# Fitting a nanobody to an acidic helix, loop and strand

A surface rich in glutamate poses a chemical problem: carboxylates are well solvated, and a binder that covers them must compensate for the water it displaces. The site considered here mixed such groups with an arginine and several nonpolar side chains along a helix, a loop and a strand. It belonged to the transcription regulator AsnC/Lrp ligand binding domain-containing protein from Candidatus Thorarchaeota.

Target sequence: MALTAFILVKVEGMTNREVLEQIIALEETEEAYIIFGAFDIIVKALFKSNEDMSAYVVEKLRGIDGVGETQTNVCATCD

Starting nanobody (VHH): QVQLVESGGGLVQAGGSLRLSCAASGFTSSDFVSAWFRRAPGKEREFVAAIFWISGGAYYTDSVKGRFTISRDHAKNTVSLQMNSLRPEDTAVYYCARLERGPSIVRPYYYDYWGQGTRVTVSA

All structures and binding effects were computed, and none was measured. Each candidate was made from the best design so far, called the template, and compared with it. Numbering ran sequentially along each chain, without an antibody scheme, and every edit was in the binder.

## 1. Y110→F

With Y110→F in CDR3, predicted affinity fell, and the starting design remained the template. The tyrosine had hydrogen-bonded to the backbone of target E30. Phenylalanine kept the ring without the hydroxyl, so the missing donor was a plausible cause, although the candidate could not be placed reliably on the target.

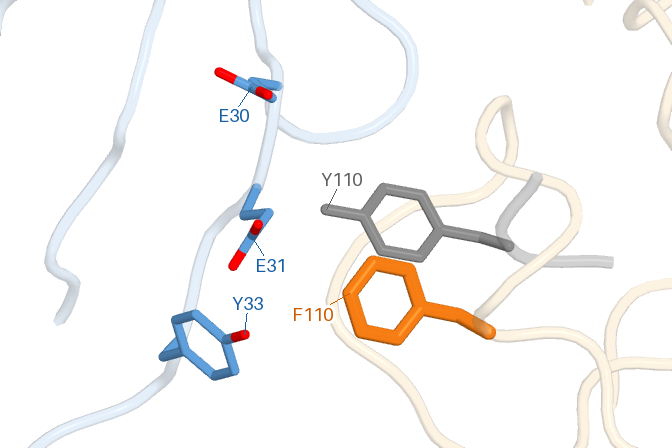
Y110→F, with the old side chain in gray, the new one in orange and target E30, E31 and Y33 in blue. Only one of the repeated predictions is pictured each time, with dashes for its possible hydrogen bonds; only those that persist from model to model count as bonds in the text.

## 2. F52→R

The CDR2 edit F52→R underperformed badly in silico and was dropped. The phenylalanine had rested against E21 and I24 on the target helix. No trustworthy structure emerged for the candidate, but a charged group was probably a poor substitute for a ring beside isoleucine, even with a glutamate nearby.

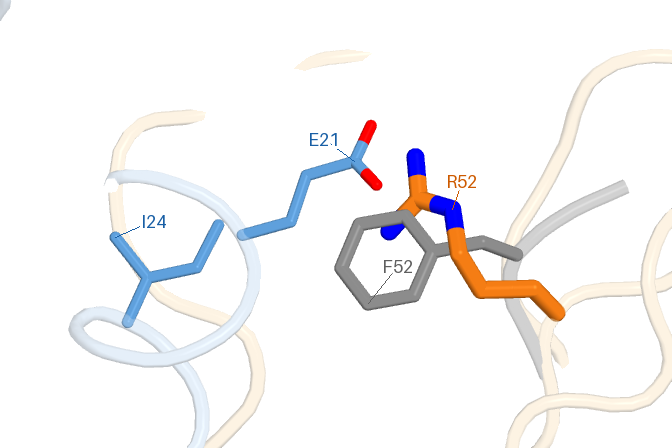
F52→R beside target E21 and I24.

## 3. P103→G

Predicted affinity decreased with P103→G in CDR3, so proline stayed. It had packed against target E31 and Y33 and shared a main-chain hydrogen bond with target A32. The candidate's binding geometry was uncertain, but glycine offered no side chain to cover this strand, which may explain the decrease.

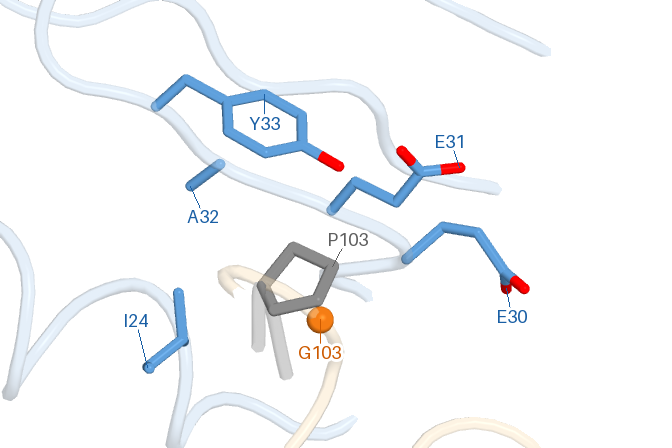
P103→G with target I24, E30, E31, A32 and Y33.

## 4. G102→F

The modelled interface improved greatly with G102→F in CDR3, and this candidate became the template. Glycine had only grazed target I24, whereas phenylalanine packed against both R17 and I24 of the target. Binder R107 also gained packing against target E30, and binder Y110 gained a hydrogen bond to that glutamate.

The ring probably filled unused space over the helix. An aromatic face is a good partner for both the branched hydrocarbon of isoleucine and the long, flat-tipped side chain of arginine.

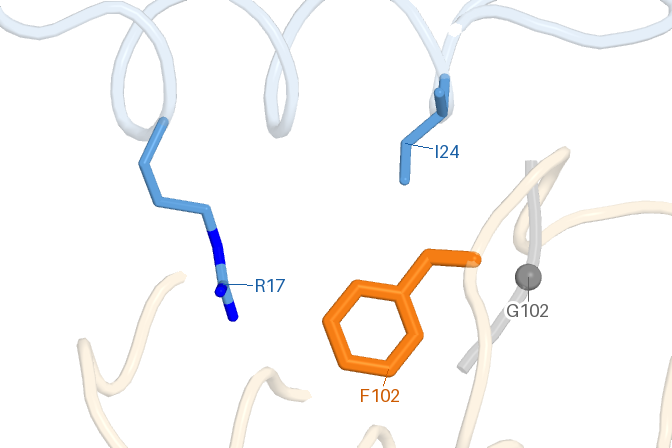
G102→F beside target R17 and I24.

## 5. F102→L

After F102→L at the same CDR3 position, predicted affinity fell sharply, and phenylalanine was retained. Where the ring had lain against target R17 and I24, leucine made only glancing contact with them and with target A32. Hydrophobicity alone thus seemed insufficient without the reach and breadth of the ring.

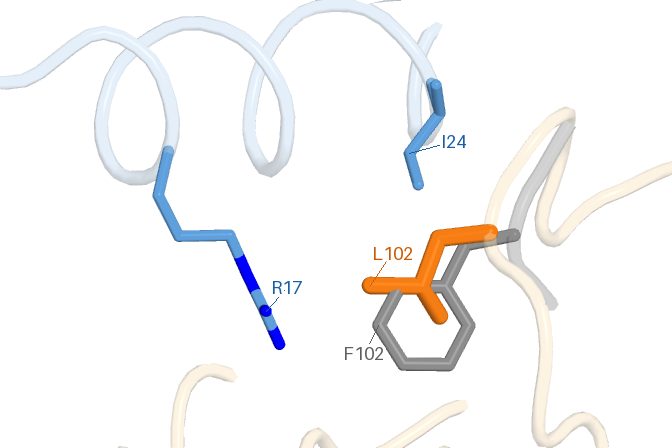
F102→L with target R17 and I24.

## 6. Y109→L

Y109→L in CDR3 made the modelled interface deteriorate markedly and was not carried forward. Tyrosine had formed a hydrogen bond with target E30, while leucine held no consistent contact with the target. The shorter hydrocarbon presumably lacked both the length and the donor needed to engage the carboxylate.

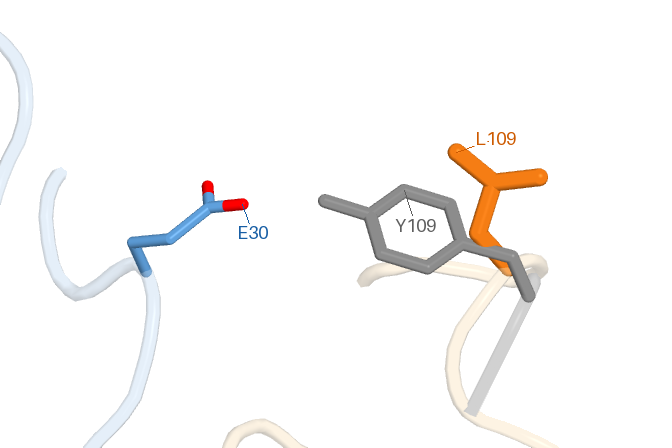
Y109→L near target E30.

## 7. F102→D

The candidate carrying F102→D in CDR3 strongly underperformed the template in silico and was set aside. The edit removed the ring that had covered target R17 and I24, and the new contacts could not be assigned with confidence. Aspartate might in principle have paired with the arginine, but a short, charged group was probably ill suited to the nonpolar surface beside it.

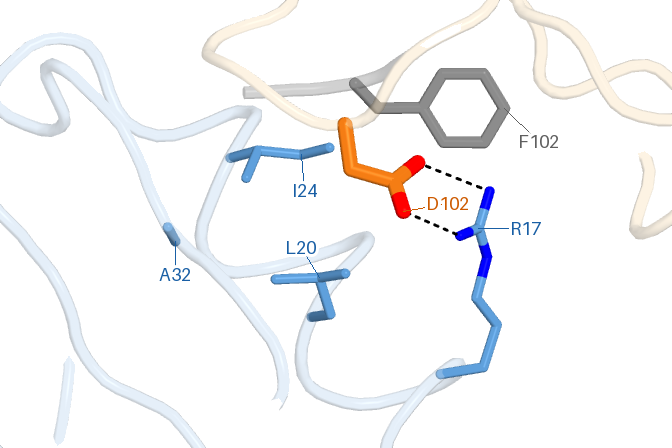
F102→D with target R17, L20, I24 and A32.

## 8. V106→R

Predicted affinity rose with V106→R in CDR3, and the edit joined F102 in the template. Valine had only brushed target I24, A25, L26 and E27. Arginine hydrogen-bonded to the backbone of target A25 and packed against target A25 and E27. Its length and donors plausibly suited the end of the helix, where carbonyls often lack partners.

Neighbouring contacts shifted too. Binder S104 gained a hydrogen bond to the backbone of target E30, while binder Y110 exchanged its hydrogen bonds with that residue for bonding and packing with target E31. Binder I105 lost its main-chain bond to target I24, so the rise was the net result of a rearrangement.

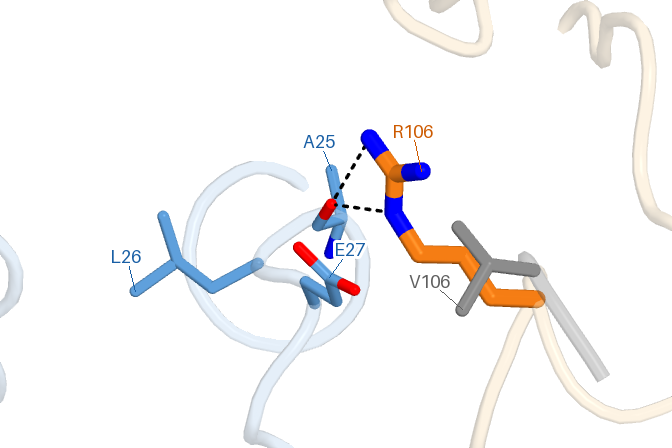
V106→R beside target A25, L26 and E27.

## 9. Y110→R

Y110→R in CDR3 left predicted affinity essentially unchanged, and the template kept tyrosine. That residue had bonded to and packed against target E31. Arginine preserved the packing and formed salt bridges with target E30 and E31. The cost of desolvating the charges may have offset their attraction, leaving no advantage over a neutral donor.

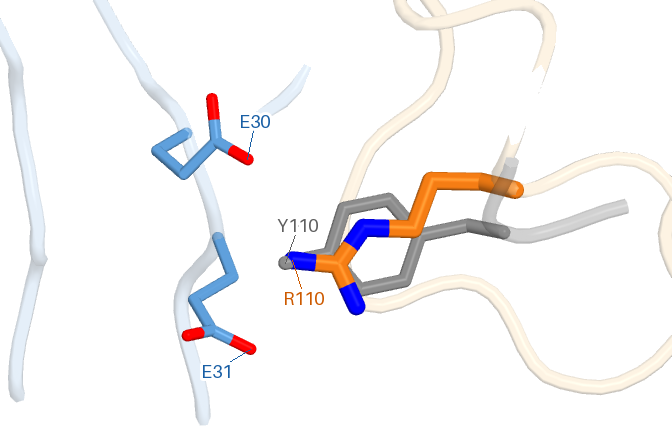
Y110→R with target E30 and E31.

## 10. F52→Q

Predicted affinity decreased steeply with F52→Q in CDR2, and the edit was discarded. Glutamine kept the ring's contact with target E21 but not with target I24. The hydrogen bonds from binder S55 to target E21 and from binder Y109 to target E30 disappeared, as did the packing of binder P103 against target E31. The ring apparently both covered the isoleucine and helped seat the surrounding loops.

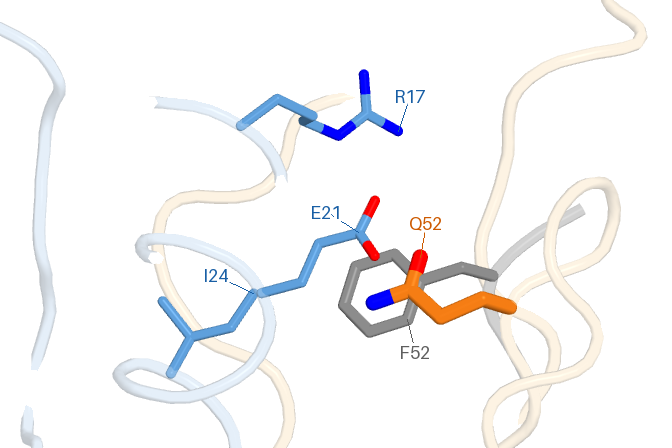
F52→Q near target R17, E21 and I24.

## 11. P103→L

The CDR3 candidate P103→L outperformed the template in silico and replaced it. Like proline, leucine lay against target E31 and Y33, though without the main-chain bond to target A32. Binder S104 traded its earlier bond to the backbone of target E30 for a bond between the two main chains, packed against that residue and bonded to the backbone of target T29. Binder Y110 lost its packing against target E31.

Read alongside the glycine result, this suggested that a nonpolar side chain mattered more than proline's rigidity. Leucine may also have let the adjacent serine settle closer.

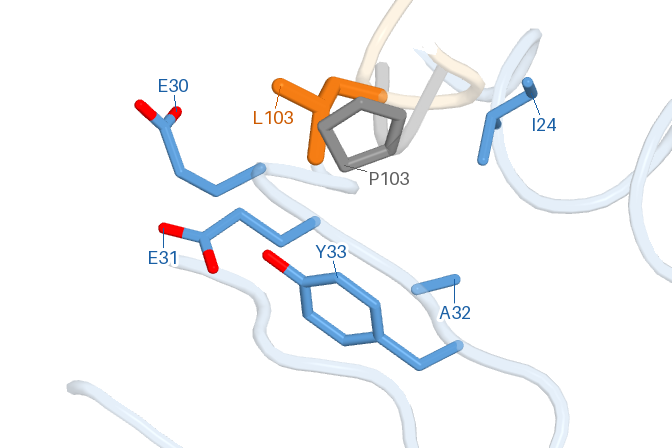
P103→L with target I24, E30, E31, A32 and Y33.

## 12. F52→R

When F52→R in CDR2 was made on this later template, predicted affinity again fell heavily, and phenylalanine stayed. Arginine packed against target E21 without forming a salt bridge and gave up the contact with target I24. Binder Y110 also lost its hydrogen bond to target E31. As with glutamine, the likely fault was a polar group failing to cover nonpolar surface.

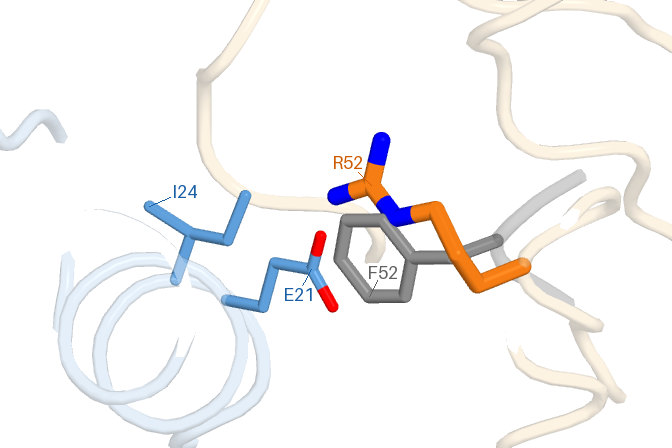
F52→R next to target E21 and I24.

## 13. S104→H

The modelled interface deteriorated severely with S104→H in CDR3, so serine was kept. Histidine preserved the main-chain bond to target E30 but lost serine's packing there and its bond to the backbone of target T29. Instead, it bonded to the backbone of target E27 and lay against target E27 and T29.

Elsewhere, hydrogen bonds were lost from binder R107 to the backbone of target T29 and from binder Y109 to target E30. The main-chain bond between binder I105 and target I24, present again in this template, also went. The larger ring probably won its own contacts by displacing its neighbours.

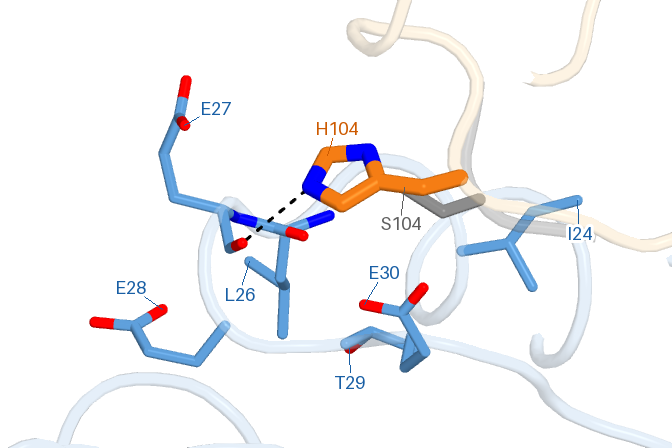
S104→H with target I24, L26, E27, E28, T29 and E30.

## 14. Y110→V

Y110→V in CDR3 brought a large decrease in predicted affinity and was rejected. In this template, tyrosine hydrogen-bonded to target E30 and E31 and packed against E30, whereas valine made no lasting contact. Binder L103 gained a main-chain bond to target A32, but binder S104 lost its main-chain bond and packing with target E30. Together with the phenylalanine and arginine results, this pointed to a need for both reach and a donor at position 110.

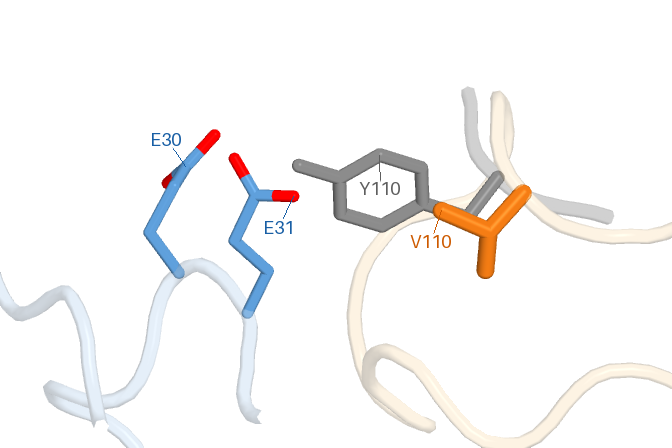
Y110→V beside target E30 and E31.

## 15. R106→T

With R106→T in CDR3, the candidate underperformed by a wide margin in silico, and arginine remained. Threonine only skimmed target A25 and E27, where arginine had packed against both and bonded to the A25 backbone. Binder L103 lost its packing against target Y33, and binder R107 and Y109 lost hydrogen bonds to the target's T29 backbone and E30, respectively. Like valine, threonine seemed too short, despite its hydroxyl.

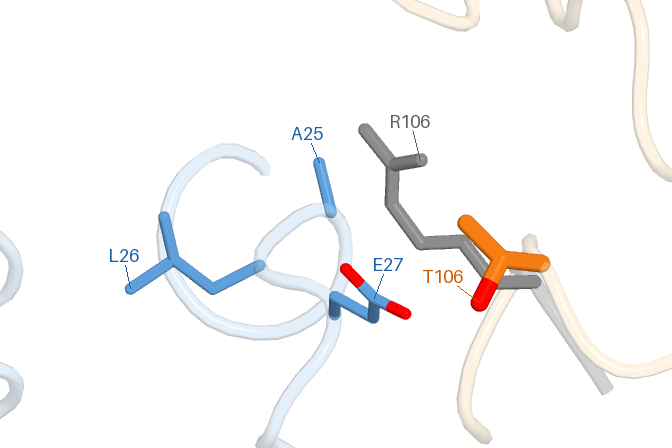
R106→T with target A25, L26 and E27.

## 16. Y59→T

Predicted affinity fell substantially with Y59→T in CDR2, leaving the template as it was. Both side chains packed against target A25, so the local contacts did not explain such a large fall. Binder Y109 lost its hydrogen bond to target E30, which hinted at an indirect effect on CDR3.

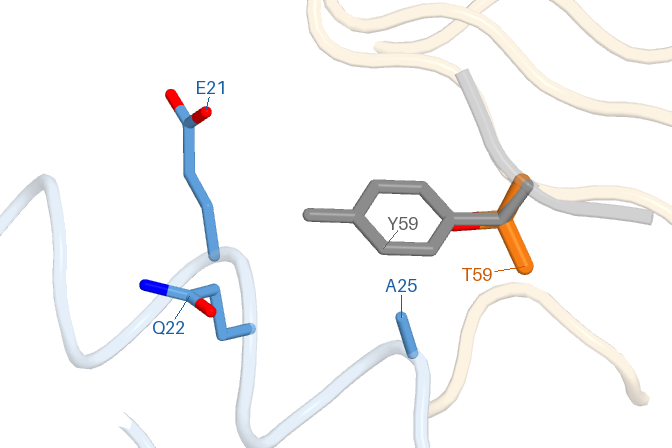
Y59→T near target E21, Q22 and A25.

## The final design and what the target wants

The best design combined G102→F + P103→L + V106→R. Its interface was modelled with confidence, and its predicted affinity was far above that of the start.

Final sequence: QVQLVESGGGLVQAGGSLRLSCAASGFTSSDFVSAWFRRAPGKEREFVAAIFWISGGAYYTDSVKGRFTISRDHAKNTVSLQMNSLRPEDTAVYYCARLERFLSIRRPYYYDYWGQGTRVTVSA

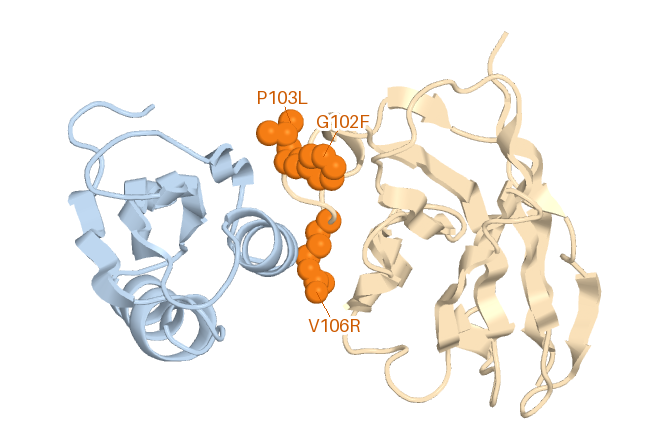
The whole final complex, with the target in pale blue, the binder in pale orange and the side chains changed by G102→F + P103→L + V106→R as orange spheres.

Over the target helix, the predictions favored aromatic rings: binder F52 on target E21 and I24, binder F102 on target R17, L20 and I24, and binder Y59 on target A25. They favored a long donor, binder R106, at the helix end, and a nonpolar side chain, binder L103, against target E31 and Y33. Around target E30 and E31, they favored a small serine at binder position 104 and long donors at 109 and 110, with tyrosine and arginine about equal at 110.

Binder D31 and R107 formed salt bridges with target R17 and E30, respectively, binder S55 bonded to target E21, and binder I105 lay against target I24 and A25. These positions were never varied, so their preferences remained untested.

The predictions argued against polar or charged replacements for the rings at binder positions 52 and 102, shorter side chains at 59, 102 and 106, glycine at 103, added bulk at 104, and removal of the donors at 109 and 110. Although the site was acidic, they favored added positive charge only where the side chain also gained packing and a hydrogen bond to the target backbone.